Substitutions in a nanobody against a bacterial winged helix protein

The target is a bacterial winged helix DNA-binding domain-containing protein: MKALDGLDPVFEHRARLAIAVLLARHGEISFARFKQQLELTDGNLGAQLRKLEDAGCIALRRDFVERKPVTWYTLTSAGRKALDRHLQALQAVIATAAG

The starting nanobody is: QVQLQESGGGLVQAGGSLRLSCAAAGRTSSIFSMGWFRQAPGKEREFVGTMLLLTGTTYYADSVKGRFIISRDNAKNTVYLQMNSLKPEDTAVYYCAASTIYTPRNFAGGYWGQGTQVTVSS

Predicted complex (target, then binder):
């Protein structure tokens, strides 16, 4: 099935896919906001974000909000392209099921 | 289920600019891409450009690359087509389209507006 060739291993983990989709929808999201929206431990969330960063799919910046440190995350251009490719591949798989 | 309404068409001199709008209403959560097609008199409807709504990524026909820009309103279900450096060959009825498929080109079975006329005089 050639549709499977478009699936990206970086998004194989459901949390990494969810992180990428949330960043695409909202632009920039803090670590704390991810905790509110995902059922992950801090350690697991941090590990998934690091895997996305290592793959070049997200970038971070450090800031302060009300004198507290905050890390903000965004999709990179490469991350947006990879997410688009992955979602189009999923759509093609779904289309196969519909006949 | 989804209604599309184009606006902003009209008459413009060659070299000029025009901005089209397309507002989507109804069950808009089912739409994954929006964009523009056009049909000149006596010709087949042709692809102009689209946007994948999740990422904002845009795709254009070669004939309009660099001159036309698709953008959107962050808070609303409205997509725009900024048309610059217009040529008489751009004269057509412009249709807004929306797709329930996450692809940049497959709008078969999607939703279509009634169209807005763009006329570029020499």
């Amino acid at each position: 099935m050639k549709a499977l060739d478009g699936l990206d291993p970086v998004f194989e983990h459901r949390a990494r896919l969810a992180i990428a989709v949330l960043l695409a929808r909202h632009g920039e999201i803090s670590f704390a906001r991810f905790k509110q929206q995902l059922e992950l431990t801090d350690g697991n969330l941090g590990a998934q974000l690091r895997k996305l960063e290592d793959a070049g799919c997200i970038a971070l910046r450090r800031d302060f909000v009300e004198r507290k440190p905050v890390t903000w995350y965004t999709l990179t251009s490469a991350g947006r392209k990879a997410l688009d490719r992955h979602l189009q591949a999923l759509q093609a798989v779904i289309a196969t099921a519909a006949g | 289920q989804v209604q599309l309404q184009e606006s902003g068409g009209g008459l413009v001199q060659a070299g000029g600019s025009l901005r089209l709008s397309c507002a989507a209403a109804g069950r808009t959560s089912s739409i994954f891409s929006m964009g523009w097609f056009r049909q000149a008199p006596g010709k087949e409807r042709e692809f102009v450009g689209t946007m994948l709504l999740l990422t904002g990524t845009t795709y254009y026909a070669d004939s309009v690359k660099g001159r036309f820009i698709i953008s959107r309103d962050n808070a609303k279900n409205t997509v725009y087509l900024q048309m610059n450096s217009l040529k008489p060959e751009d004269t057509a009825v412009y249709y807004c389209a929306a797709s329930t498929i996450y692809t940049p080109r497959n709008f078969a079975g999607g939703y279509w507006g009634q169209g807005t006329q763009v006329t570029v005089s020499s």

The site is a helical surface including target A24, R80, K81, L83, D84, L87, Q88 and Q91, approached by nanobody loops CDR2 and CDR3. Numbering is sequential along each chain, and every substitution is in the nanobody. All structures and binding effects are computed, not measured, and may be mistaken.

Problem. What do I101P and Y102L in CDR3 do to the starting design?

Solution. The variant ranks far worse, with no reliable pose. In the parent sequence, I101 rests on target Q91, while Y102 hydrogen-bonds to target D84 and lies against L87 and Q88. Leucine lacks the hydroxyl, and proline may distort the loop.

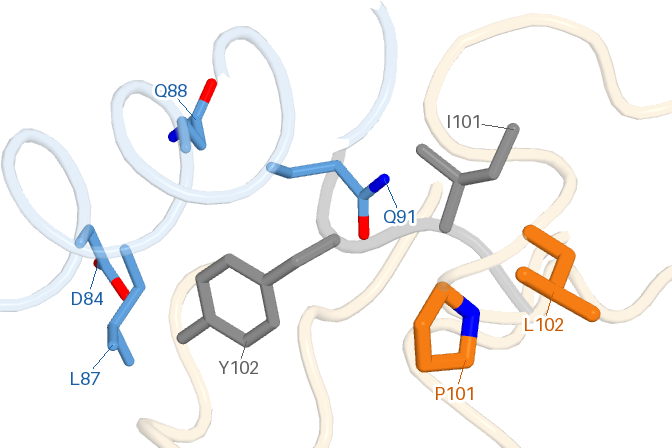
Y102L and I101P overlaid on the earlier pose by target D84, L87, Q88 and Q91, with old side chains gray, new ones orange and target residues blue. Throughout, dashed lines are the polar contacts of just the one model drawn; only those that persist from model to model count as bonds in the text.

Problem. How do L52Q in CDR2 and I101H fare?

Solution. They greatly underperform in silico, leaving the placement uncertain. L52 sat against target D84 and I101 against Q91. Even these polar partners may suit nonpolar neighbors.

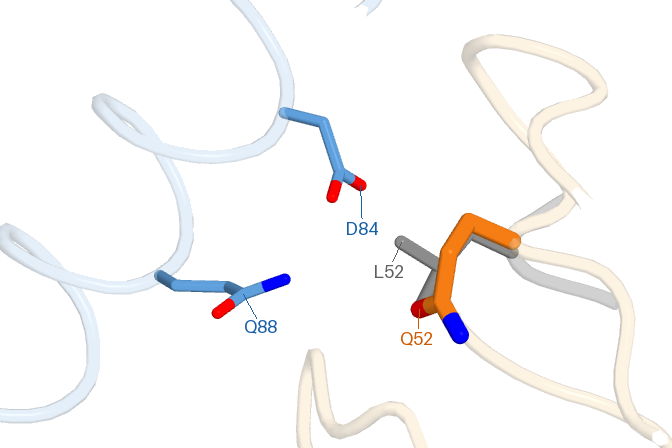
L52Q with target D84 and Q88.

Problem. What follows from L54F and T55I in CDR2?

Solution. This is a much poorer predicted binder, without a dependable pose. L54 touched target A24 and R25, and T55 hydrogen-bonded to D84 and, through backbone, to R80. Isoleucine removes a hydroxyl, and phenylalanine may crowd the site.

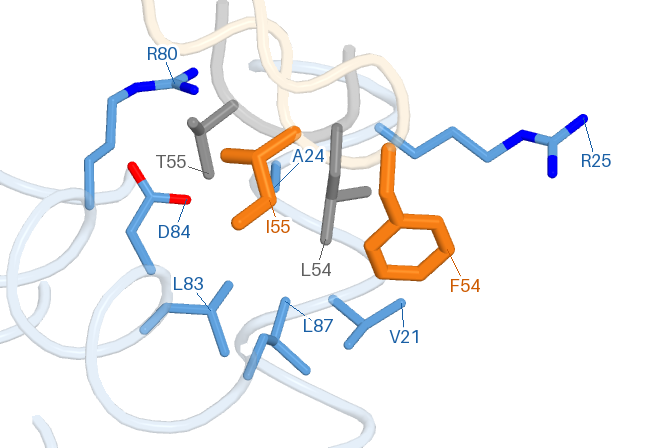
T55I and L54F near target A24, R25, R80 and D84.

Problem. And L54W with T55I and T57V?

Solution. The variant ranks far worse and finds no convincing position. Both threonines hydrogen-bonded to target D84, so their replacement probably leaves that carboxylate short of partners. Tryptophan also adds bulk where leucine met A24 and R25.

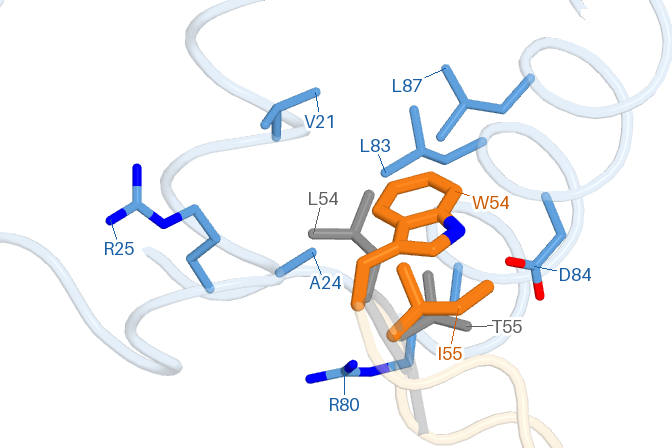
L54W and T55I overlaid on the earlier pose near target A24, R25, R80 and D84.

Problem. How do L52V, Y102F and T103I compare with the parent sequence?

Solution. Together they rank far worse, and the pose is uncertain. Phenylalanine keeps the ring but loses the hydroxyl suited to target D84, and valine shortens another D84 neighbor. T103 had no consistent contact to lose.

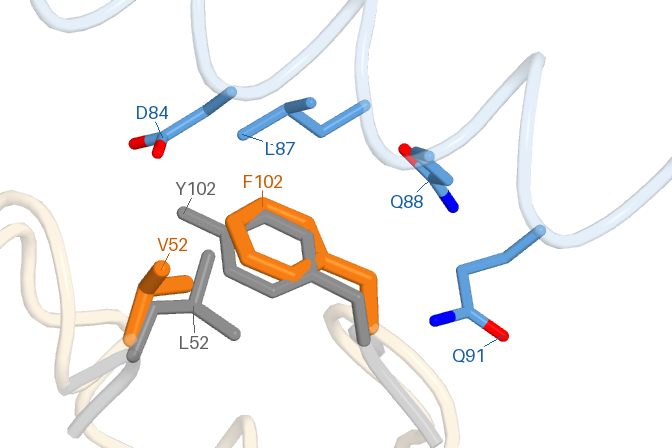
Y102F and L52V by target D84, L87, Q88 and Q91.

Problem. What about L54Y with Y102G?

Solution. The pair underperforms badly in silico, with no trustworthy pose. Glycine strips away the side chain spanning target D84, L87 and Q88, while tyrosine may be too large beside A24 and R25.

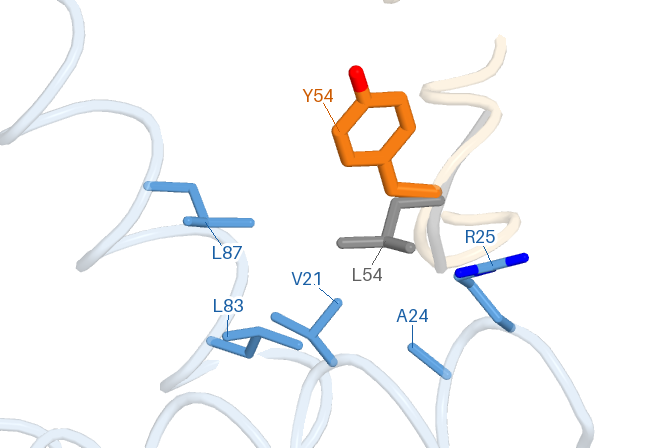
L54Y overlaid on the earlier pose near target A24, R25 and L87.

Problem. What happens with L54I and T57S?

Solution. The variant ranks better and becomes the parent sequence. I54 meets target L87 instead of A24 and R25, a plausible hydrophobic match, and S57 preserves the hydrogen bond to D84. Nanobody T55 now reaches target L83, Y59 hydrogen-bonds to D84, and T100 makes a backbone hydrogen bond to Q91, although I101 loosens from Q91.

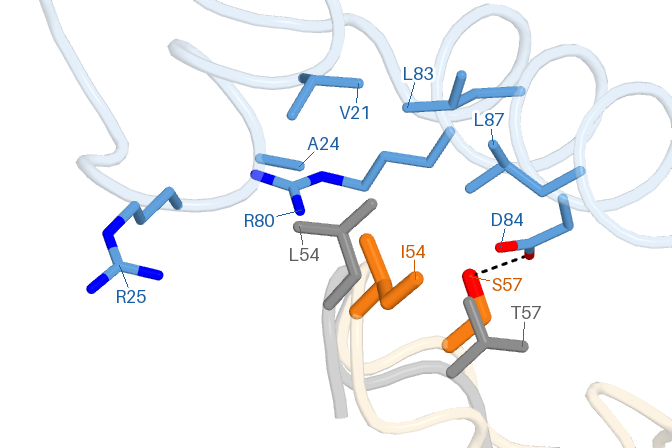
L54I and T57S near target A24, R25, D84 and L87.

Problem. How does this parent sequence respond to T55D and CDR3's P104Q?

Solution. It becomes a far poorer predicted binder, with no reliable placement. T55 nestled among target R80, L83 and D84, where aspartate would replace a hydrogen-bond donor with a charge likely to repel D84. P104 only grazed target Q88.

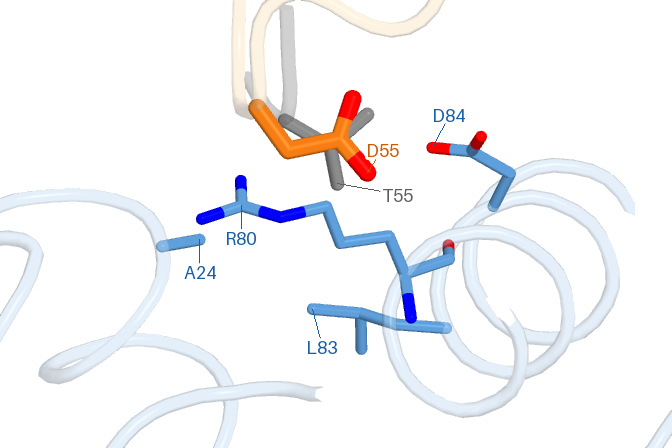
T55D overlaid on the earlier pose by target R80, L83 and D84.

Problem. What comes of F32R in CDR1, L52S and I101T?

Solution. The combination ranks far worse and yields no credible pose. F32 and I101 only brushed target Q91, while L52 leaned on D84. All become more polar, and losing leucine's bulk may matter, though its share is unknown.

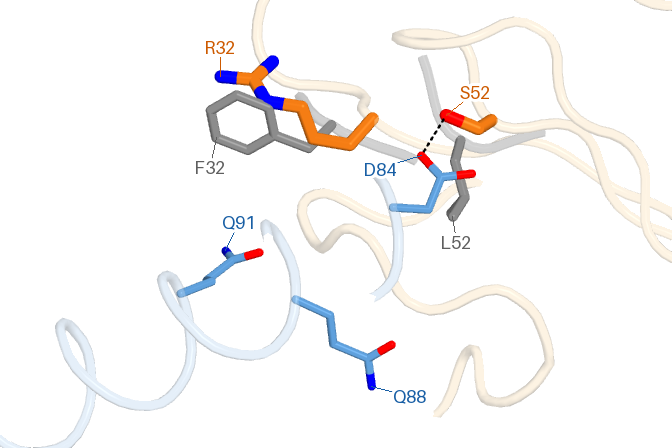
L52S and F32R with target D84, Q88 and Q91.

Problem. How do I101L and P104T fare?

Solution. They outperform the parent sequence in silico and are carried forward. L101 settles against target Q91, perhaps because leucine branches farther from the backbone. T104, like proline, only skims Q88. Nanobody Y102 trades packing against Q88 for a backbone hydrogen bond to it, and T100 loses its bond to Q91.

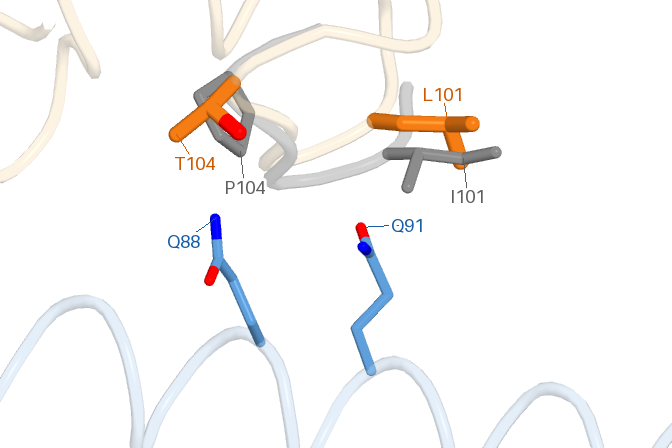
I101L and P104T by target Q88 and Q91.

Problem. What is the effect of I54W and Y102V?

Solution. The variant ranks far worse, its pose unresolved. Tryptophan may not fit where I54 met target L87. Valine can offer neither tyrosine's hydrogen bond to D84 nor its long reach.

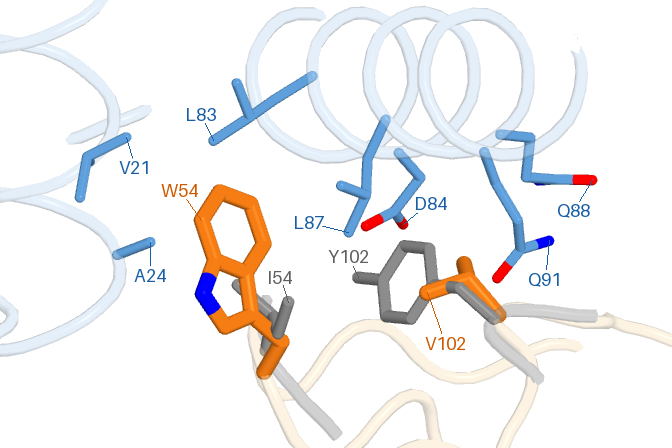
Y102V and I54W near target D84, L87, Q88 and Q91.

Problem. How about T55L with T58Y in CDR2?

Solution. A much poorer predicted binder results, with no dependable pose. T58 made only glancing contact with target K81. The likelier cause is leucine, which removes T55's hydroxyl from D84 and adds bulk beside R80 and L83.

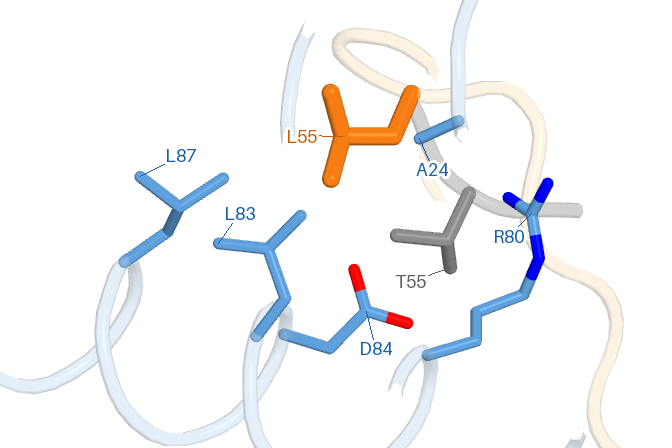
T55L by target R80, L83 and D84.

Problem. What do T58L and Y102N do?

Solution. The variant ranks far worse, though it retains a pose. N102 keeps the backbone hydrogen bonds to target Q88 and Q91 and touches Q88, but bonds to D84's backbone and no longer covers L87. L58 drifts from K81, nanobody Y59 loses its bond to D84, and L101 leaves Q91. Polarity alone seems insufficient at 102.

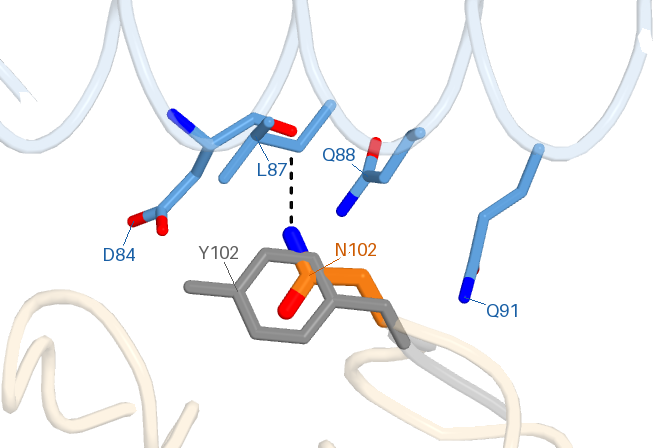
Y102N with target D84, L87, Q88 and Q91.

Problem. Where does the combination of I31V in CDR1 with I54L and G56E in CDR2 rank?

Solution. It ranks worse. Positions 31 and 56 make no lasting contact before or after. L54 returns from target L87 to A24 and R25, and nanobody Y102 loses its backbone hydrogen bond to Q88, suggesting that branching at 54 affects the wider fit.

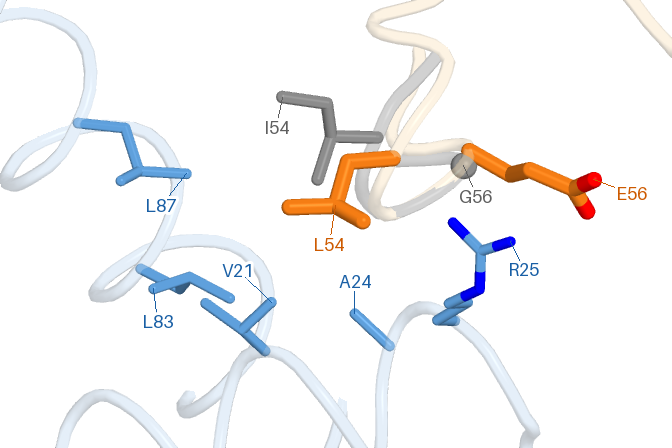
I54L and G56E near target A24, R25 and L87.

Problem. What follows from F32L with T100E and T103V in CDR3?

Solution. This is a better predicted binder, and it becomes the parent sequence. Neither 32 nor 100 holds a contact before or after, and V103 merely grazes target Q88 and Q91, so direct contacts explain little. Nanobody Y102 regains packing against Q88 and T104 hydrogen-bonds to it, perhaps through a shift in the loop.

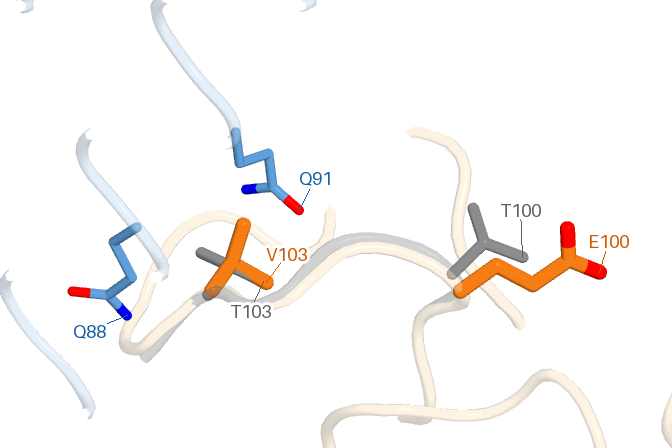
T103V and T100E with target Q88 and Q91.

Problem. How do I54L and L101K compare?

Solution. They underperform in silico, so the parent sequence stands. K101 still lies against target Q91, but L54 again swaps L87 for A24 and R25. Nanobody T55 leaves target L83, and Y102 and T104 lose their hydrogen bonds to Q88. The recurring shift points toward position 54, though lysine may contribute.

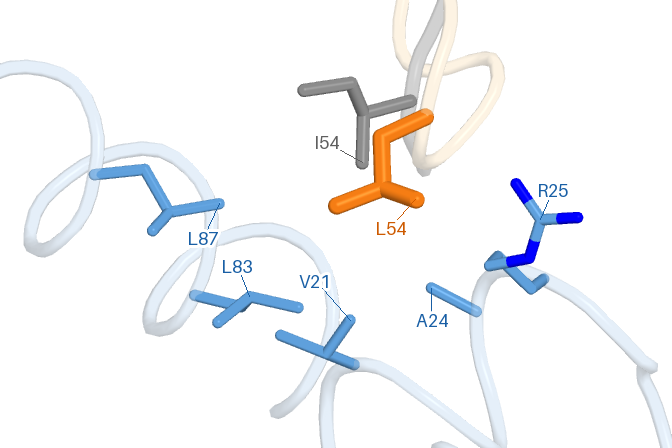
I54L near target A24, R25 and L87.

The best design carries F32L, L54I, T57S, T100E, I101L, T103V and P104T. It ranks far better than the start, with a confidently predicted interface: QVQLQESGGGLVQAGGSLRLSCAAAGRTSSILSMGWFRQAPGKEREFVGTMLLITGSTYYADSVKGRFIISRDNAKNTVYLQMNSLKPEDTAVYYCAASELYVTRNFAGGYWGQGTQVTVSS

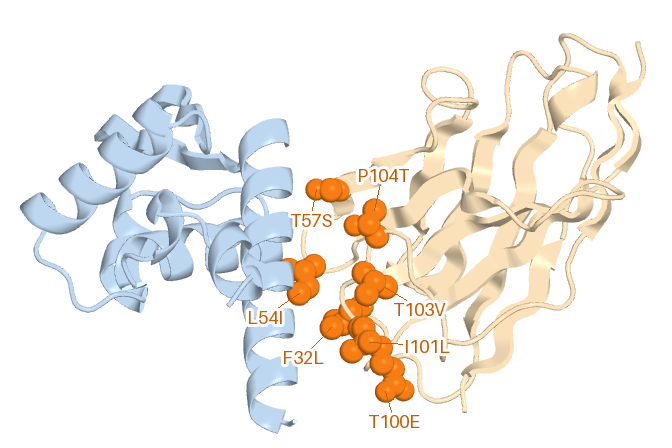
The final complex, with the target pale blue, the nanobody pale orange and side chains that differ from the start as orange spheres.

What does this target want? The predictions favor surrounding target D84 with hydroxyl donors from nanobody T55, S57, Y59 and Y102, with L52 packed alongside. Position 55 seems to need a small polar side chain that fits by target R80 and L83, and 102 a tyrosine, whose ring also covers L87 and Q88. Isoleucine at 54 suits target L87, leucine at 101 suits Q91, and threonine at 104 can bond to Q88.

The predictions disfavor aromatics at 54, acidic or larger nonpolar residues at 55, smaller or polar residues at 52, and replacing Y102. Every variant combines substitutions, so each of these preferences remains an inference.